Interviewer: The target is a bacterial polymerase nucleotidyl transferase domain-containing protein: MPVRSLNSSVLNWPDHHQVIDEFKKWAEKYKQVSNIIKIGYFGSYATSSYGVGSDLDVIIILNESDIPFNRRSTRFDLTSISVPADLVIYTEKEWNMMKNSKFHQYIENNAKWIK

The starting antibody Fv, numbered sequentially along each chain, is: VH: QVQLVESGAEVKKPGSSVKVSCKASGGDLKLDVFSWVRQAPGQGPEWMGGILPLLELAKYAPKFQGRVTITADDFAGTVYMELSSLRSEDTAMYYCAKRSINVDDDGLDVWGKGTTVTVSS VL: QSVLTQPPSVSAAPGQKVTISCSGSSSNKHRSDMSWYQQLPGTAPKLLIYDYDKRPSGIPDRFSGSKSGTSATLGITGLQTGDEADYYCGTSDLPPGVYSVFGGGTKLTVL

This is the structural model for those sequences.
Amino acid sequence: MPVRSLNSSVLNWPDHHQVIDEFKKWAEKYKQVSNIIKIGYFGSYATSSYGVGSDLDVIIILNESDIPFNRRSTRFDLTSISVPADLVIYTEKEWNMMKNSKFHQYIENNAKWIK
Amino acid sequence: QVQLVESGAEVKKPGSSVKVSCKASGGDLKLDVFSWVRQAPGQGPEWMGGILPLLELAKYAPKFQGRVTITADDFAGTVYMELSSLRSEDTAMYYCAKRSINVDDDGLDVWGKGTTVTVSS
Amino acid sequence: QSVLTQPPSVSAAPGQKVTISCSGSSSNKHRSDMSWYQQLPGTAPKLLIYDYDKRPSGIPDRFSGSKSGTSATLGITGLQTGDEADYYCGTSDLPPGVYSVFGGGTKLTVL
């Protein structure tokens, strides 16, 4: 008999501690990658406003990239995380150049960095 | 203090293409989000697409996807919009407009005067 | 995709107050902020309000904006004949905010 706690992943939205732990485990693969400067999450999971259907919002700061902004997320596989994940990826140069932006200020005030 | 100047008015035949330029002065093109907005006679403004040169990121309204291309030349301080396969309903005033990504403002606060594109046989 | 809905017209006498509403479809949950634009006849649109309720420098305080639930509202007090124009709401997608959309517009008549 399939375990209903296993089929609970079909009937239940994962608890936010589970999602954050999955994210931290996923991020372990990248902690030694020198081109990856910072890894964090923001949005509803960072402000405790999550609910059923909430996506995990992920931000990564790279040292450099030859990949256009809109294709950078395709280089990362977050399928081990049990909720949909949205990923934004900036280079350090881009991030520093937008330091006065509304989004940069939001991230500085609200994001949770794990790297 | 930032000014946007579109290239001159154009008259085009159906089926051809038009490329309109927008010269930006007094700002940092790389840190601006530029939009192309058109307005047919008697109609409201219609967002066609935009670009953030810092990220080489262009986006387009679904209505224009496949017909419009927006590019930027940081060295020239100029943003371009090319609209292909022109038809008579493309006759409109075309504006460039922008906002700086580096302020707490997400509205298009600088507008050019606009330029007309007329499509007729 | 977002759709912004405005009443097609409003009118009021000089000196009075008017409000213009702007409401979005279910996709509006992706918007970061709402802006308002004034378009006088024969001119480009001009930014009046950003971030729901903030005024750019040079915009008189008789123009105001507010958020109410899923809607935004432009308020104009002390109406002048020079306020007769088309008014548009607009919004952008999530950061960096390259994608934009405008409402259909509201014609203000000052009688």
């Amino acid at each position: 008999m399939p375990v209903r706690s296993l089929n609970s992943s079909v009937l239940n939205w994962p608890d936010h501690h589970q999602v954050i732990d999955e994210f931290k485990k996923w991020a372990e693969k990248y902690k030694q990658v020198s081109n990856i400067i910072k890894i964090g999450y923001f949005g509803s999971y960072a402000t405790s406003s999550y609910g059923v259907g909430s996506d995990l919002d992920v931000i990564i700061i790279l040292n450099e990239s030859d990949i256009p902004f809109n294709r950078r997320s395709t280089r990362f596989d977050l399928t081990s995380i049990s909720v949909p994940a949205d990923l934004v990826i900036y280079t350090e140069k881009e991030w520093n150049m937008m330091k006065n932006s509304k989004f940069h200020q939001y991230i500085e005030n609200n994001a949770k960095w794990i790297k | 203090q930032v000014q946007l100047v579109e290239s001159g008015a154009e008259v085009k035949k159906p089926g051809s293409s038009v490329k309109v330029s927008c010269k930006a002065s007094g700002g940092d093109l790389k840190l601006d989000v530029f939009s192309w907005v058109r307005q047919a006679p008697g109609q409201g403004p219609e967002w066609m697409g935009g670009i953030l040169p810092l990220l080489e990121l262009a986006k387009y309204a679904p209505k224009f996807q496949g017909r419009v291309t927006i590019t930027a030349d940081d060295f020239a301080g100029t943003v371009y919009m090319e609209l292909s396969s022109l038809r008579s309903e493309d006759t409109a005033m075309y504006y460039c407009a922008k906002r700086s990504i580096n302020v707490d403002d997400d509205g298009l606060d600088v507008w050019g005067k606009g330029t007309t594109v007329t499509v007729s046989s | 995709q977002s759709v912004l809905t405005q009443p097609p017209s409003v009118s009021a006498a000089p000196g009075q107050k008017v409000t213009i509403s702007c409401s979005g479809s279910s996709s509006n949950k992706h918007r970061s902020d709402m802006s308002w634009y004034q378009q006088l006849p024969g001119t480009a649109p001009k930014l009046l309000i950003y971030d729901y309720d903030k005024r750019p420098s040079g915009i008189p305080d008789r123009f105001s904006g507010s958020k109410s639930g899923t809607s935004a509202t432009l308020g104009i007090t002390g109406l002048q004949t020079g306020d007769e124009a088309d008014y548009y709401c607009g919004t952008s997608d999530l950061p960096p905010g390259v994608y934009s959309v405008f409402g259909g517009g509201t014609k203000l008549t000052v009688l």

Designer: All structures and binding changes here are computed predictions, not observations.

Interviewer: Assume VH V103S and VL H30Y are introduced. Is binding predicted to drop?

Designer: No, it's predicted to rise, and this becomes the current lead. VL H30 in CDR-L1 has no stable contact, whereas tyrosine lies against target F42, D57 and Y106 and hydrogen-bonds to D57. VH 103 in CDR-H3 only grazes the target either way, so the tyrosine probably matters more, though neither mutation is isolated.

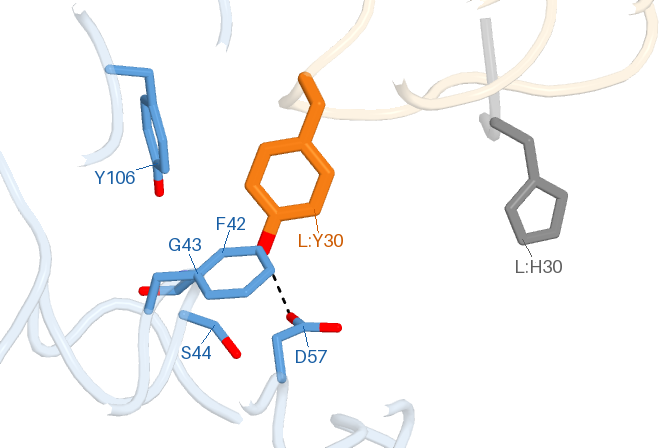
VL H30Y near target F42, D57 and Y106, with the old side chain overlaid in gray, the new one orange and the target blue. Here and below, any dashes link polar atoms that lie close in one sampled model; the description keeps to bonds found in a majority of the models.

Interviewer: Does VH L31E/I101W with VL S32D hurt binding?

Designer: Yes, predicted binding suffers greatly, and no reliable pose emerges. VH L31 rests on target M97, VH I101 brushes target S101, and VL S32 has no stable partner. Charge beside methionine or tryptophan's bulk could be responsible.

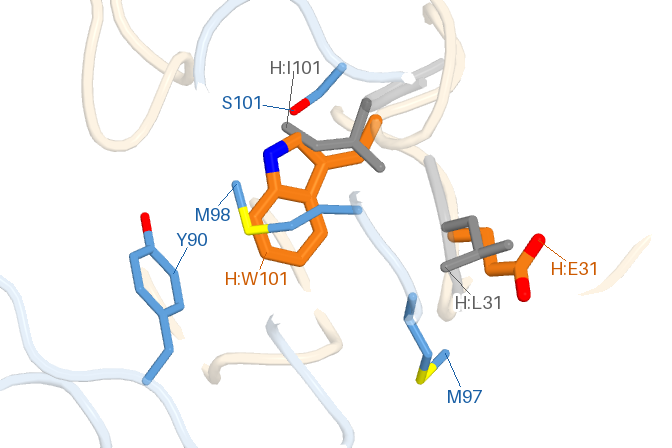
VH L31E/I101W with target Y90, M97, M98 and S101.

Interviewer: Choose one label for VH D106V with VL Y30L: beneficial, detrimental or neutral.

Designer: Strongly detrimental in the prediction, with no trustworthy placement. Valine cannot keep VH D106's salt bridge to target K102, and leucine cannot keep VL Y30's hydrogen bond to target D57. Either loss could contribute.

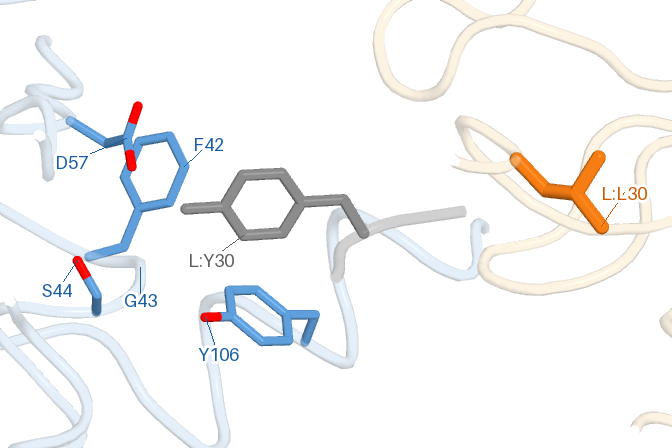
VL Y30L overlaid on the earlier pose, near target F42, D57 and Y106.

Interviewer: Does VH D104Y with VL R31Y reduce affinity?

Designer: No, it raises predicted affinity, and both mutations join the current lead. VH Y104 keeps the aspartate's contact with target K102 and adds Q105. VL 31, previously unengaged, now meets target K102, F103 and Y106. The rings plausibly suit this helix's aromatic groups and lysine's hydrocarbon stem.

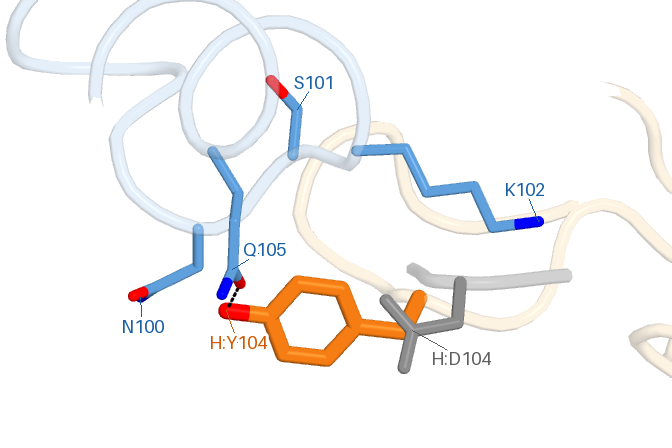
VH D104Y beside target K102 and Q105.

Interviewer: Suppose VL S32G/D51E goes in. Is binding predicted to drop?

Designer: Yes, it's predicted to drop. Glycine loses serine's glancing contact with target K102, while VL E51 in CDR-L2 keeps the salt bridge to that lysine and adds packing. These contacts don't readily explain the decline.

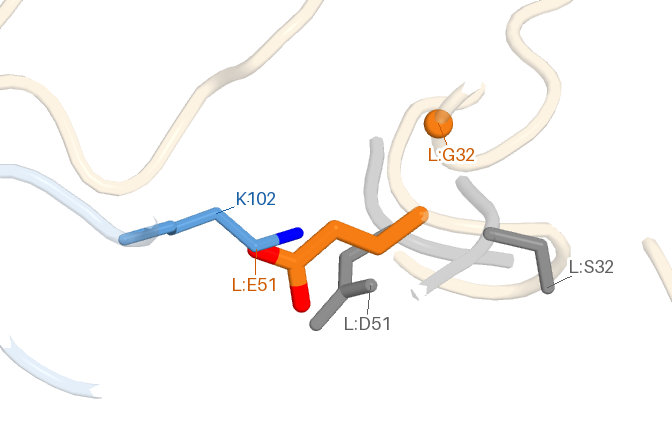
VL S32G/D51E around target K102.

Interviewer: Does VH L54P/L55V/I101S hurt binding?

Designer: Yes, it's predicted to hurt badly, leaving the pose uncertain. In the current lead, the two CDR-H2 leucines cover target F69, Y90, E94 and M97, while VH I101 skims target M98 and S101. Shorter side chains may uncover that patch, and proline may distort the loop.

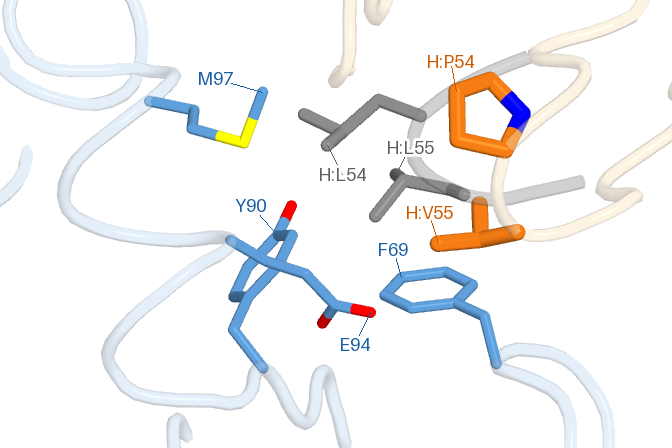
VH L54P/L55V with target F69, Y90, E94 and M97.

Interviewer: Is VH N102H with VL Y31L beneficial, detrimental or neutral?

Designer: Very detrimental to modelled binding. VH N102 hydrogen-bonds to the backbone of target M97 and N100; histidine instead engages target F69 and Y90 in a shifted pose. VL L31 loses the tyrosine's helix contacts. Some neighbouring VH packing also goes, as does VL K29's salt bridge to target D57.

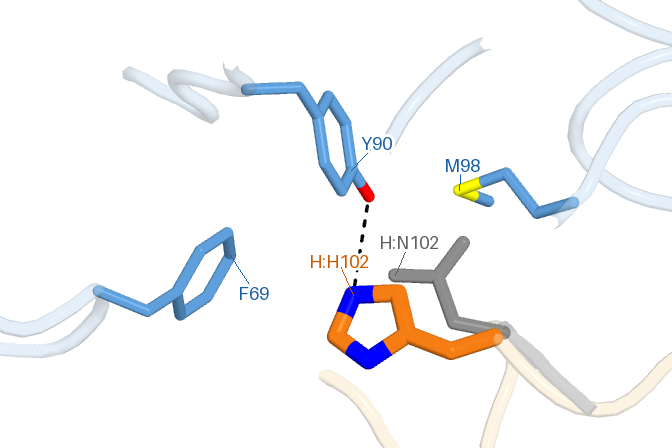
VH N102H near target F69, Y90 and M98, with the old binder overlaid on the new pose.

Interviewer: Does VH Y104R with VL Y30H reduce affinity?

Designer: Yes, predicted affinity falls steeply, without a dependable pose. Arginine may be repelled by target K102, where VH Y104 rests, and histidine may be too short for VL Y30's hydrogen bond to target D57.

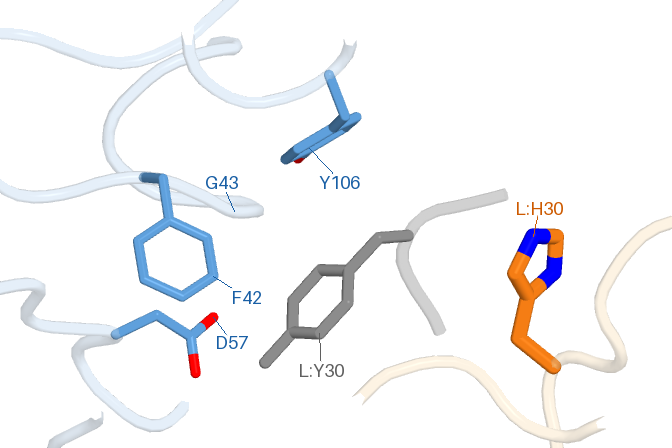
VL Y30H overlaid on the earlier pose, beside target F42, G43, D57 and Y106.

Interviewer: Assume VH Y104W/D106L and VL Y30H are introduced. Is binding expected to drop?

Designer: Yes, it's expected to drop sharply. Tryptophan only grazes target S101 and K102, and leucine forfeits the salt bridge to K102. VL H30 still meets target F42, D57 and Y106 but lacks the hydrogen bond, and VL Y31 loses target F103. Keeping rings is apparently insufficient in this combination.

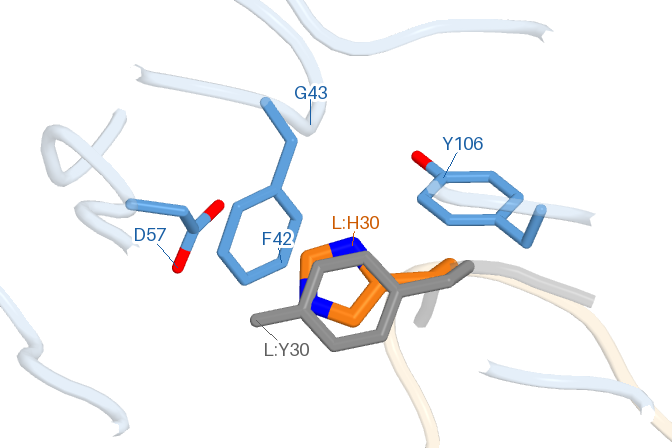
VL Y30H with target F42, G43, D57 and Y106.

Interviewer: Does VH N102G with VL P95Y hurt binding?

Designer: Yes, predicted binding weakens. Glycine gives up asparagine's hydrogen bonds to the target backbone. In CDR-L3, VL Y95 keeps target F103 and adds F69 and V88, but VL Y30 and Y31 lose target Y106 and F103, respectively. New contacts, including a salt bridge from VL K29 to target D55, seemingly don't compensate.

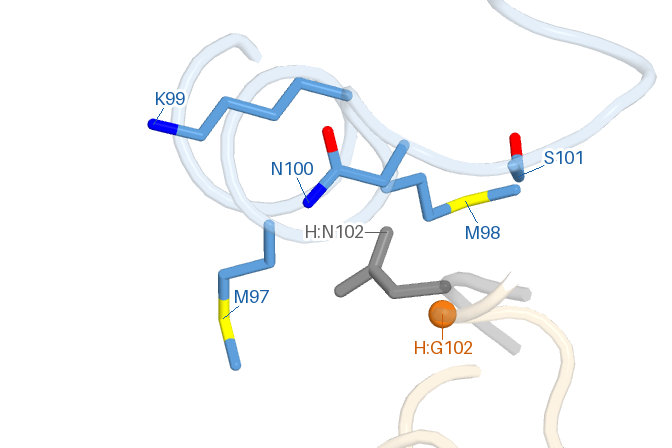
VH N102G beside target M97 through S101.

Interviewer: Which label fits VL S32R/D33F: beneficial, detrimental or neutral?

Designer: Severely detrimental, by prediction, with no credible pose. Both original residues lightly touch target K102. Adding a positive charge and removing a negative one may make that lysine's surroundings unfavorable.

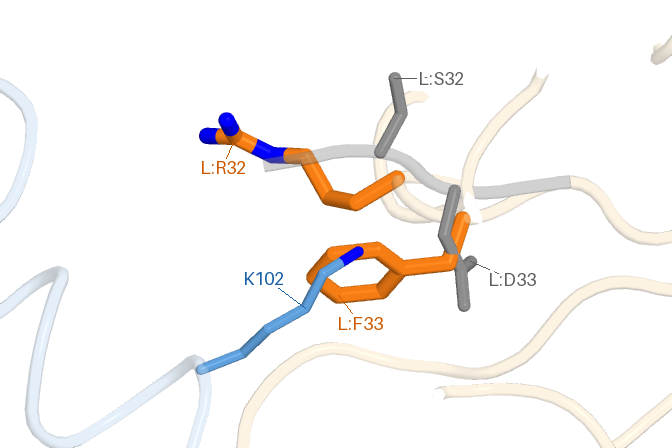
VL S32R/D33F overlaid on the earlier pose, near target K102.

Interviewer: Does VH Y104Q with VL P96W reduce affinity?

Designer: No, predicted affinity stays about level, and the current lead stands. Glutamine trades packing against target K102 and Q105 for a hydrogen bond to the N100 backbone. Tryptophan rests on target F69, whereas proline only brushes Y90. Gains and losses may cancel.

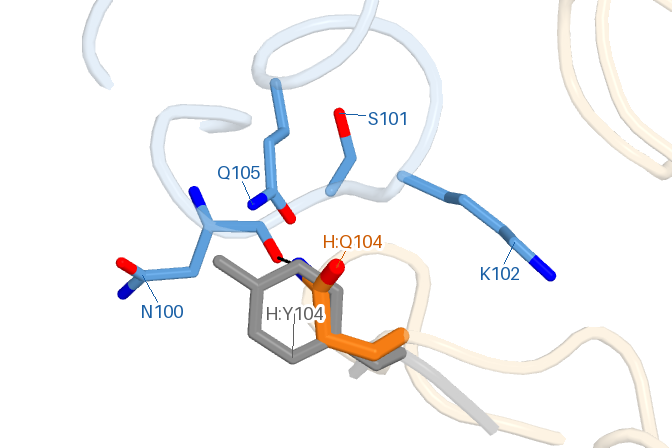
VH Y104Q with target N100, K102 and Q105.

Interviewer: Suppose the variant carries VH Y104F and VL Y30N. Is binding predicted to drop?

Designer: Yes, it's predicted to drop. The pose shifts, and neither replacement holds the contacts its tyrosine makes. VL K29 loses salt bridges to target D57 and D86, and VL Y31 leaves target K102, although VL D33 gains a bridge to that lysine.

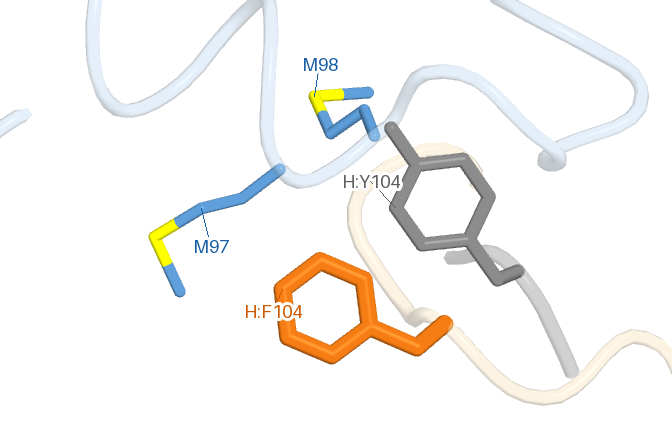
VH Y104F with target M97 and M98, the old binder overlaid on the new pose.

Interviewer: Does VH L31Q/L57F with VL Y99T hurt binding?

Designer: No, it helps predicted binding, and this variant becomes the current lead. VH F57 keeps leucine's contact with target F69 and adds N70, plausibly through its broader surface. VH Q31 loosens from target M97, while VH I101 and N102 settle against it, though N102 loses its hydrogen bond there. VH L54 gains target E94, and VL 99 has no stable contact either way. No single mutation can take the credit.

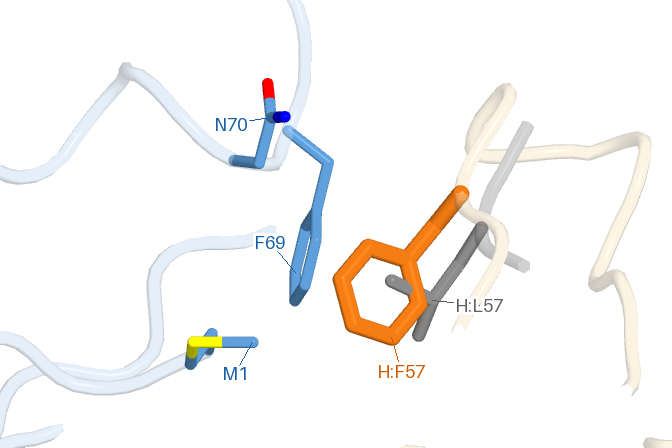
VH L57F near target F69 and N70.

Interviewer: Choose a label for VH S103V with VL Y30H/Y31E: beneficial, detrimental or neutral.

Designer: Heavily detrimental to predicted binding. Both tyrosines' contacts largely vanish: histidine merely brushes target Y106, and glutamate finds no lasting partner. VH 103 remains peripheral, while VH I101 and N102 lose their packing on target M97. VH D106 regains a salt bridge to target K102, but the CDR-L1 losses probably dominate.

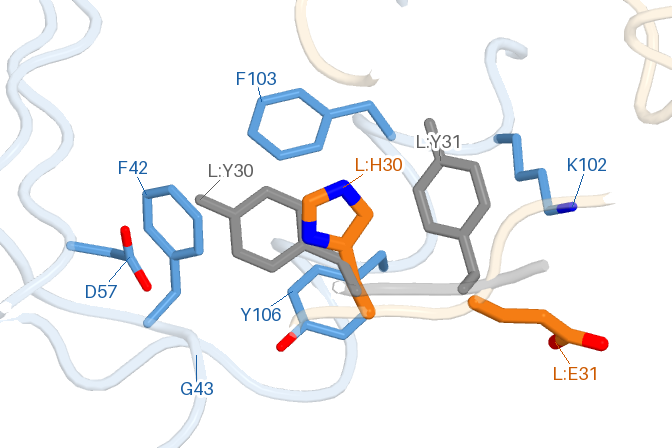
VL Y30H/Y31E with target F42, D57, K102, F103 and Y106.

Interviewer: Does VH E56R/D106S reduce affinity?

Designer: Yes, it reduces computed affinity. VH 56 has no stable contact before or after. Serine loses VH D106's contact with target K102, and VH N102 loses packing against target M97 and M98. That suggests D106S is responsible, without isolating it.

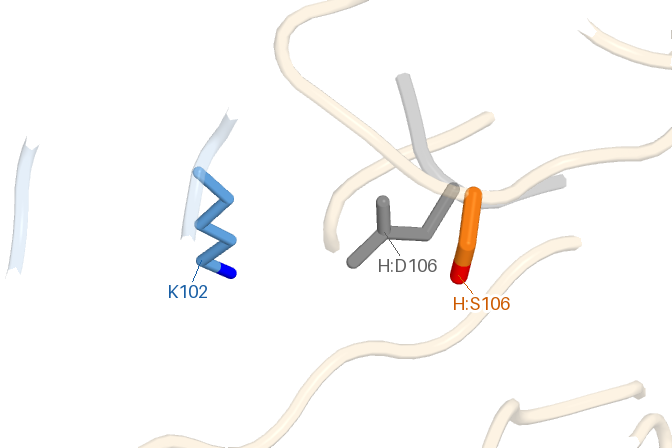
VH D106S beside target K102.

Interviewer: Which design comes out best overall?

Designer: The one carrying VH L31Q/L57F/V103S/D104Y and VL H30Y/R31Y/Y99T. It is predicted to bind far better than the start, with a confidently modelled interface: VH: QVQLVESGAEVKKPGSSVKVSCKASGGDLKQDVFSWVRQAPGQGPEWMGGILPLLEFAKYAPKFQGRVTITADDFAGTVYMELSSLRSEDTAMYYCAKRSINSYDDGLDVWGKGTTVTVSS VL: QSVLTQPPSVSAAPGQKVTISCSGSSSNKYYSDMSWYQQLPGTAPKLLIYDYDKRPSGIPDRFSGSKSGTSATLGITGLQTGDEADYYCGTSDLPPGVTSVFGGGTKLTVL

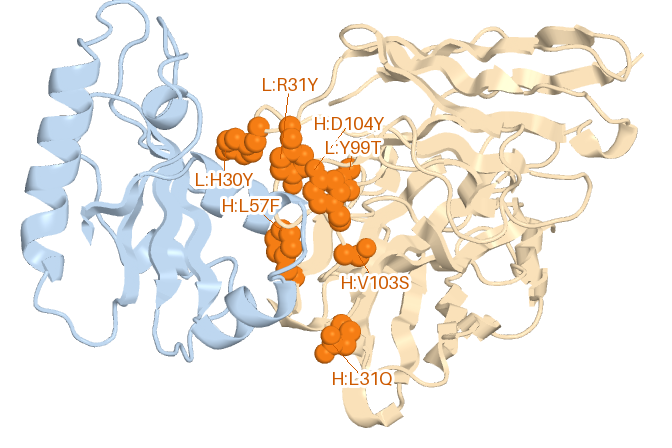
The final complex, with the target pale blue, the binder pale orange and mutated side chains as orange spheres.

Interviewer: What does this target want from a binder?

Designer: The predictions favor tyrosines at VL 30 and 31, the first covering target F42 and Y106 while hydrogen-bonding to D57, the second lying along target K102, F103 and Y106. Beside them, VL K29 pairs with target D57 and D86. Hydrophobic VH L54, L55 and F57 suit the patch around target F69, Y90 and M97, and VH N102 supplies an amide for the target backbone at K99 and N100. Around target K102, they favor aspartates at VL 51 and VH 106 and tyrosine at VH 104, although glutamine there is tolerated alongside VL P96W.

They disfavor variants that replace either CDR-L1 tyrosine or VH N102, shorten VH L54 and L55, or remove acids or add positive charge near target K102. Because every variant combines mutations, these preferences for individual positions remain inferences.